User: The target is the SUKH-4 immunity protein of a toxin-antitoxin system from Virgisporangium ochraceum.

Target sequence: MSLSRDCRWSRTRAYCPAGAHICRCARVREAAVVTHIELQAAFGNDPIRTMPGRVAEQYVSRLHDRRILTEVGLPESLLEILFFSDLGTGTPTTVGDLLHDPRLPGDIVIANGLGGLACLSAQDGTVYWHRPGDERSLGLVNSSLDHFVACLHRIWLHLRDLDLEYGEYDRESPAELGRELRRIAADVHDVDPPSFDSPVRYRQTVVFHALRYLVQE

Starting minibinder: MYILIFIKYMNKEELIEALEIMINRAKEFAIAHGLSSEDKPDKDFVSPFEKLLEKLKSSEDMSEEELEKLKDEVMEIIKKFEKFKKEV

The predicted pose of the binder on its target:
Amino acid sequence: MSLSRDCRWSRTRAYCPAGAHICRCARVREAAVVTHIELQAAFGNDPIRTMPGRVAEQYVSRLHDRRILTEVGLPESLLEILFFSDLGTGTPTTVGDLLHDPRLPGDIVIANGLGGLACLSAQDGTVYWHRPGDERSLGLVNSSLDHFVACLHRIWLHLRDLDLEYGEYDRESPAELGRELRRIAADVHDVDPPSFDSPVRYRQTVVFHALRYLVQE
Amino acid sequence: MYILIFIKYMNKEELIEALEIMINRAKEFAIAHGLSSEDKPDKDFVSPFEKLLEKLKSSEDMSEEELEKLKDEVMEIIKKFEKFKKEV
């Protein structure tokens, strides 16, 4: 099996040893497809932007990724902690262009967040985390773009269901907020279990920063 | 804007990370719109963010007062950038 036998890949794909068991998991389990309509309904007034088909054909190598970017899309941000690339505008930004590193020429930046970038691998379609200048920050975010959008959708539904005006919620119970954090984590784990085996904790960081703020004044 | 609220509570290292985000967002915007380094996004947003980032990284003994002033500067540039994006 080529997925687990020999991970002879570049240092930028060093998490393929994690990928040895990740690659197997990703092939066995596919995320439920979140539709554009479902995602837009969840995000309400925040427009879900899609990539134009001609742009996707020119810049996105994998057909599955093209379909997600063109047919489903991404919001503008998750609580302004994670800012997604504006898919509807012009030329997508590659990791190589943004970081001036030609060793990563085909990978597209799909989100920009505290502690790094979420990048779409042109080689295998994984979504990985990268902080410029910190190679230890490399790690799996999600097994695929499908999983990424499904996890994003679940996280936002939980955050929205907290019905938070961040000033109002801090009058209730921090213990109740902690239980919601655990529910979010469990739901995300259910969607994409390999993402929890990664040493990169971007998902917990994003959720923690969002909810830390909601607990404080 | 949630980011403006988050900045109020950031320590020095978190503010460095936020500036890196804003620099990347400004560069992405310029790339997406085919803008050169002499156009408004680079001159009015990337360069000022980079200047503030260098000031943060070069100072090991930054006072809380100095940090709060830098936060105010960061927030003002963010507001201008977000307004500029909406006008484009």

Expert: All structures and mutation effects here are computed predictions, not measurements.

User: Is predicted binding better after the binder mutations Y2→K in helix 1 and K27→I in helix 2?

Expert: It's worse. Neither this mutant nor the start docks convincingly, so contacts can't explain why. The start remains the reference, meaning the best design so far.

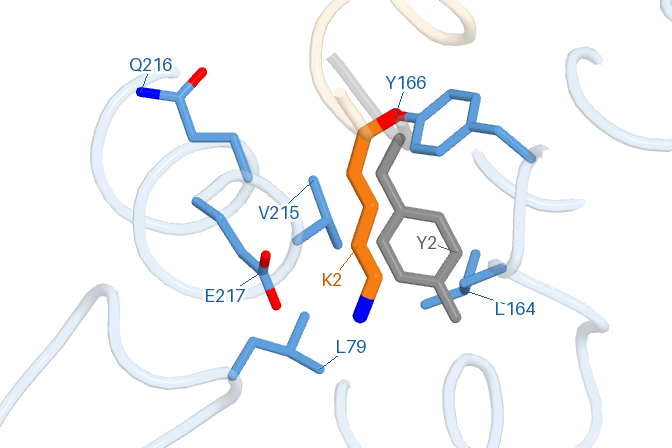
Y2→K near target L79 and Y166, with the old binder overlaid on the new pose: old side chain gray, new orange, target blue. These views use one predicted model apiece and draw its polar contacts as dashes; the discussion ignores those that don't recur across predictions.

User: Do I3→V in helix 1 and R25→M in helix 2 compromise binding relative to the reference?

Expert: Yes, they're predicted to compromise it. The binder's placement stays uncertain.

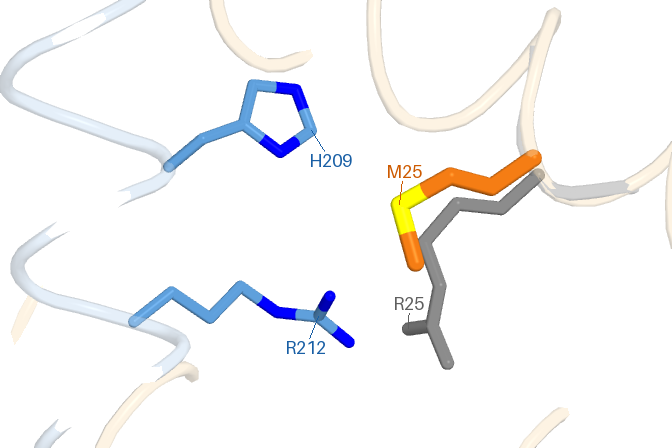
R25→M near target H209 and R212, with the old binder overlaid on the new pose.

User: Do E28→V in helix 2 and K85→R in helix 4 render the binder less effective?

Expert: Yes, less effective in the prediction, again without reliable contacts to interpret.

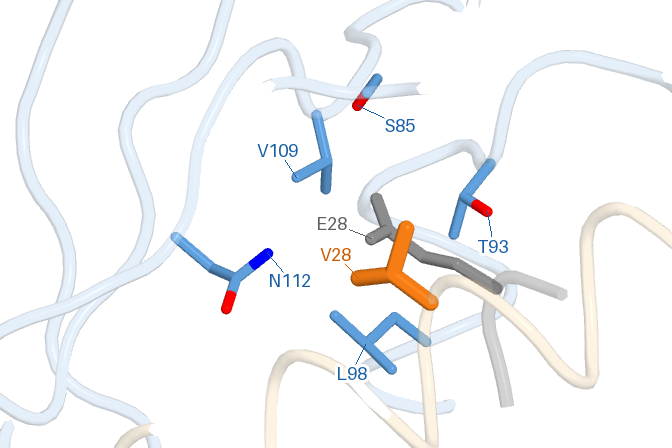
E28→V near target S85, T93 and L98.

User: Is binding better after F6→I in helix 1 and A18→I in helix 2?

Expert: No, it's predicted to be worse, and no trustworthy arrangement emerges.

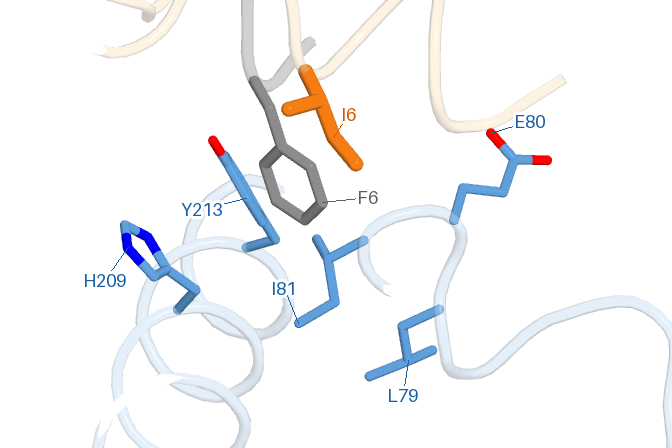
F6→I near target I81 and Y213.

User: Do Y2→F and K27→P compromise binding?

Expert: Yes, modelled binding suffers. Proline might disrupt helix 2, but the docking is too uncertain to assign a cause.

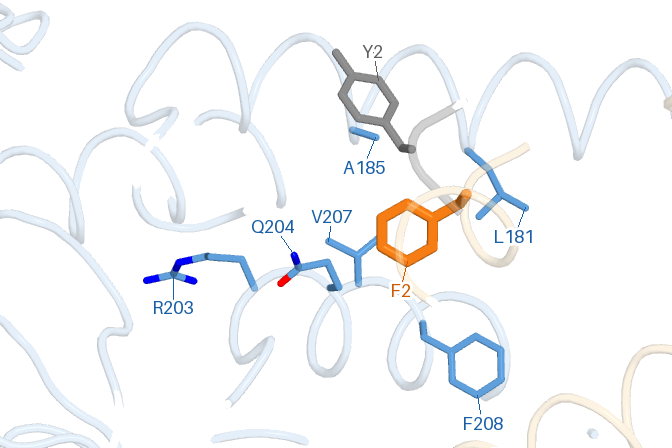
Y2→F near target V207 and F208, with the old binder overlaid on the new pose.

User: Do E17→D and A32→K, both in helix 2, make the binder less effective?

Expert: No, it's predicted to be far more effective, and now has a well-defined position. D17 lies against target L114 and forms a salt bridge with R131. K32 hydrogen-bonds to the target backbone at D86, T89 and T91. Lysine's amino group plausibly suits this loop's carbonyl oxygens, though either mutation could drive the gain. This becomes the reference.

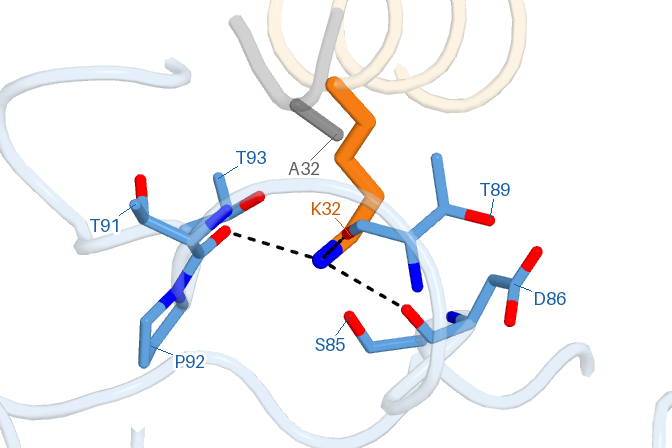
A32→K near target D86, T89 and T91.

User: The binder's terminal M1 grazes target E80, while E28 hydrogen-bonds to target S85 and T93. Is binding better after M1→H and E28→L?

Expert: No, it's predicted to be far worse, and the placement becomes unreliable again. Leucine cannot accept hydrogen bonds from those hydroxyls as glutamate can, a likely cost, though H1 may contribute.

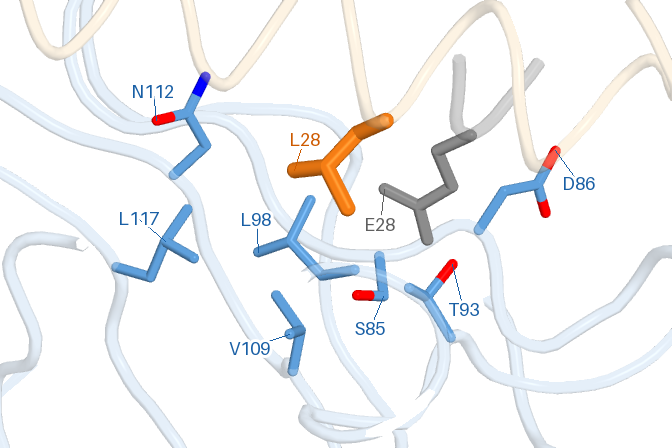
E28→L near target S85 and T93.

User: Y9 in helix 1 touches target E217. E14 in helix 2 pairs with target R212 and hydrogen-bonds to Y213. Do Y9→R and E14→D compromise binding?

Expert: No, they bring a large predicted improvement. R9 rests against target Y213 and Q216 and hydrogen-bonds to their backbones. D14 keeps the Y213 bond without the salt bridge, and binder F6 gains contact with target A210. Arginine's reach and multiple donors may suit the end of this target helix, but its effect isn't isolated. Both mutations join the reference.

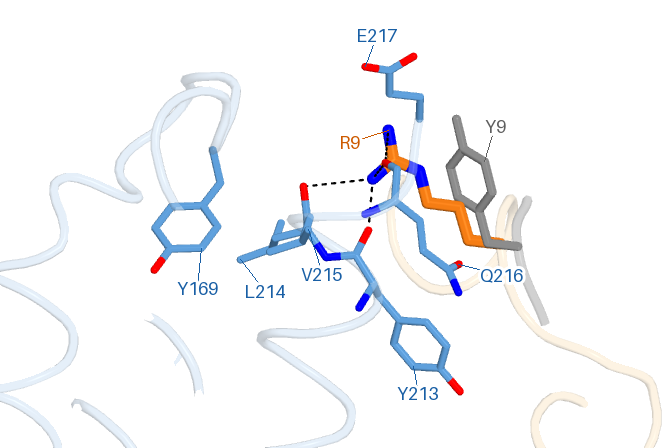
Y9→R near target Y213, Q216 and E217.

User: Y2 touches target L79, E80, E165 and L214 and bonds to L164's backbone; D17 pairs with target R131. Do Y2→M and D17→Y render the binder less effective?

Expert: No, it's predicted to be about equally effective, so the reference stands. M2 loses target E165 and L164 but keeps the rest. Y17 lies against target L114, G115 and R131, perhaps offsetting the lost salt bridge through packing.

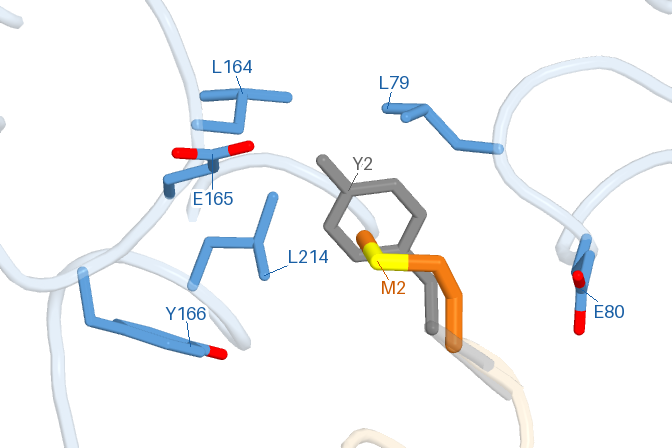
Y2→M near target L79, E80 and L214.

User: R9 holds the target backbone, while E82 in helix 4 sits near the similarly charged target E76. Is binding better after R9→S and E82→Y?

Expert: No, computed binding is far worse. S9 only brushes target Y213 and Q216, Y82 skims target E80 and F83, and binder E28 loses its bond to target T93. Serine is probably too short to replace arginine, and any relief of charge repulsion fails to compensate.

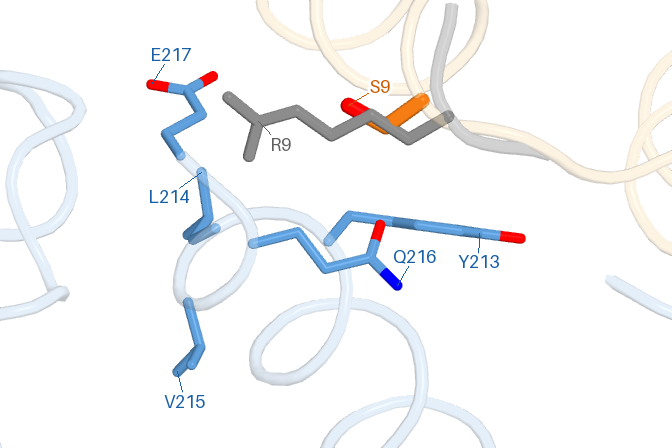
R9→S near target Y213 and Q216.

User: F6 nestles among target I81, A210, Y213 and L214, sharing L214 with Y2. Do Y2→L and F6→V compromise binding?

Expert: Yes, predicted binding weakens. L2 retains only target L79 and E80, and V6 only Y213 and L214. The smaller side chains seem to underfill this largely hydrophobic patch, despite a new bond from binder N11's backbone to target Y213.

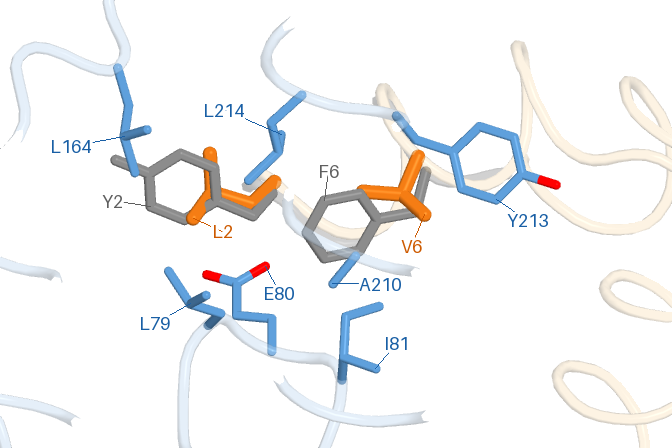
Y2→L and F6→V near target L79, I81 and L214.

User: I3's backbone bonds to target E80. In helix 2, I21 contacts target F83, N112, G113 and L114. Do I3→R and I21→V make the binder less effective?

Expert: No, expected binding is about equal, and the reference stays. R3 forms a salt bridge with target E80, as does D14 with target R212. However, V21 loses target L114, and Y2 trades target L79 and E80 for F83. Gains and losses may cancel.

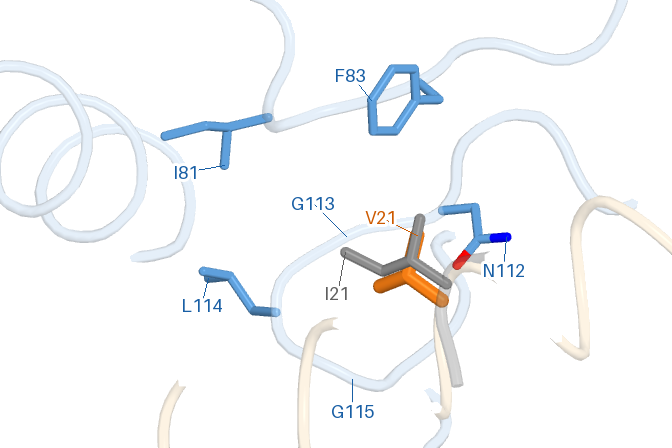
I21→V near target F83, N112 and L114.

User: With R9 bonded to target Y213 and Q216, and D17 to target R131, is binding better after R9→W and D17→Y?

Expert: No, it's predicted to be far worse. W9 finds no stable partner, Y17 again swaps the salt bridge for packing, and binder Y2 and F6 lose target L214 and Y213, respectively. Since Y17 is tolerated alongside M2, losing arginine is the likelier cause.

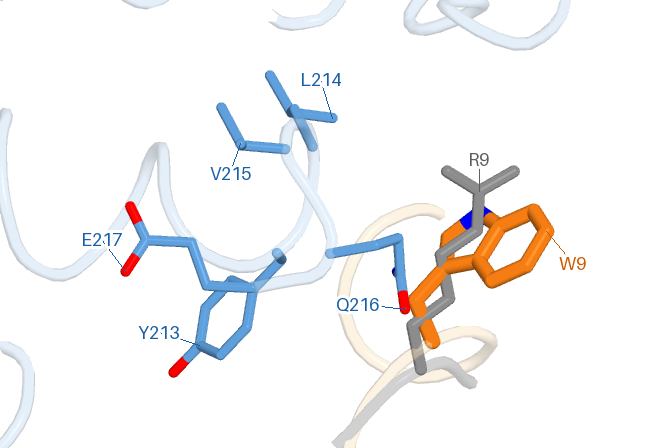
R9→W near target Y213 and Q216.

User: I3 bonds to target E80, and I21 meets target F83 and N112 through L114. Do I3→L and I21→T compromise binding?

Expert: No, they're a predicted improvement. L3 keeps its backbone bond. T21 still touches target F83, N112 and G113 and adds hydrogen bonds to the backbones of L114 and G115. Binder D17 also gains a backbone-to-backbone bond with G115. Threonine's hydroxyl, which valine lacks, probably satisfies this loop's polar groups, though L3 may help. This is the new reference.

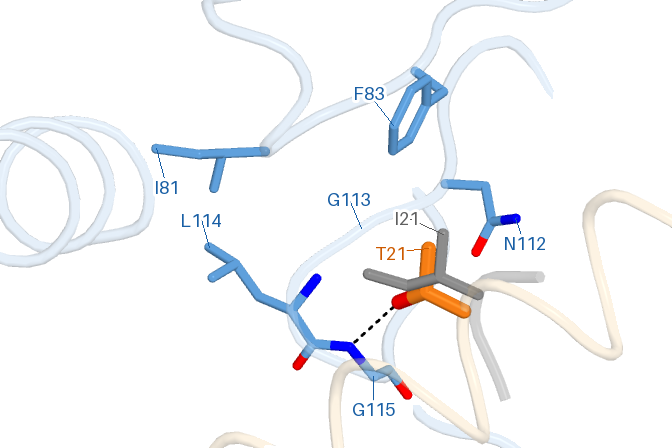
I21→T near target F83, L114 and G115.

User: I5 in helix 1 touches target Y166 and L214, and M10 in the following loop touches target Y213. Do I5→M and M10→V render the binder less effective?

Expert: Yes, less effective as modelled. Neither replacement holds a lasting contact. Binder L3 and E20 gain target Y213 and G115, but Y2, L3 and F6 lose links to target L214, E80 and I81, respectively, suggesting that helix 1 sits less snugly.

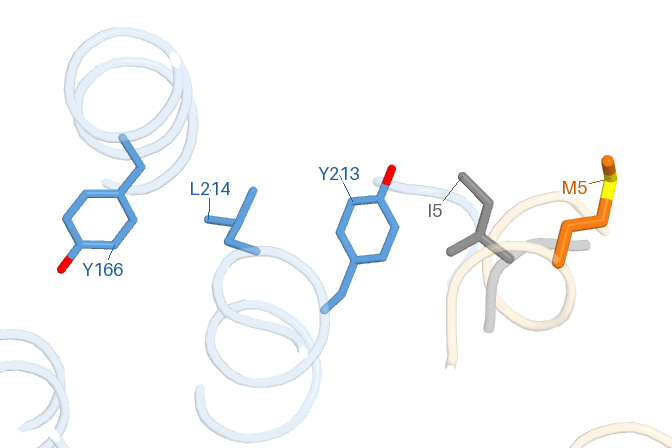
I5→M near target Y166 and L214.

User: I5 spans target Y166 and L214, while D17 engages target L114, G115 and R131. Is binding better after I5→V and D17→E?

Expert: Not better; the prediction is essentially unchanged. V5 keeps only target Y166, while E17 preserves the salt bridge and backbone bond. These conservative mutations apparently retain enough of the original chemistry.

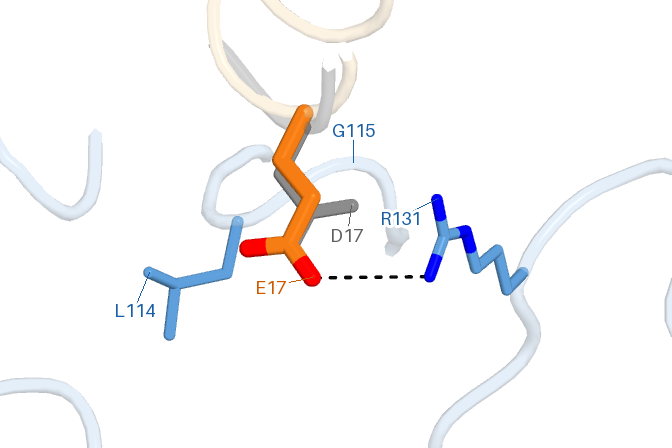
D17→E near target L114, G115 and R131.

User: Which design is best overall, and what does this target want?

Expert: The reference carrying I3→L, Y9→R, E14→D, E17→D, I21→T and A32→K is predicted to bind far better than the start, with a confidently modelled interface.

Its sequence is: MYLLIFIKRMNKEDLIDALETMINRAKEFAIKHGLSSEDKPDKDFVSPFEKLLEKLKSSEDMSEEELEKLKDEVMEIIKKFEKFKKEV

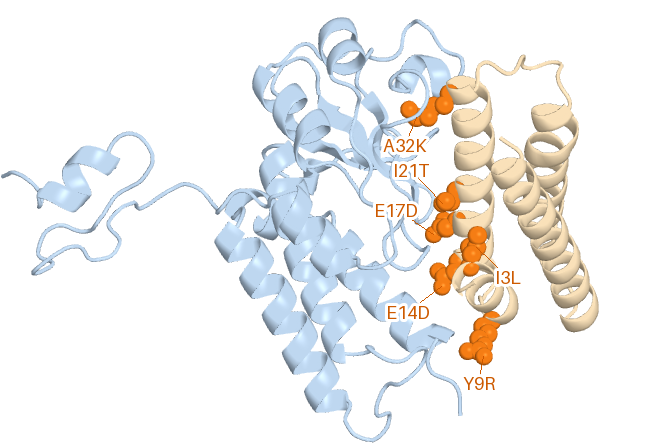
The final complex, with the target pale blue, the binder pale orange and mutated side chains as orange spheres.

The predictions favor hydrophobic packing combined with hydrogen bonds to the target's backbone. In and just after helix 1, binder Y2, I5, F6 and M10 cover the patch formed by target L79, I81, Y166, Y213 and L214, while R9 supplies a long donor to Y213's backbone.

Along helix 2, they favor D14 bonding to target Y213, a small hydroxyl at 21 beside target L114 and G115, an acceptor at 28 for target S85 and T93, and lysine at 32 for the target loop around T89. Acids at 17 and 20 pair with target R131, although 17 appears tolerant.

They argue against serine or tryptophan at 9, leucine at 28, shrinking both aromatics at 2 and 6, and combining methionine at 5 with valine at 10. Because every mutant changes two positions, these individual preferences remain inferences.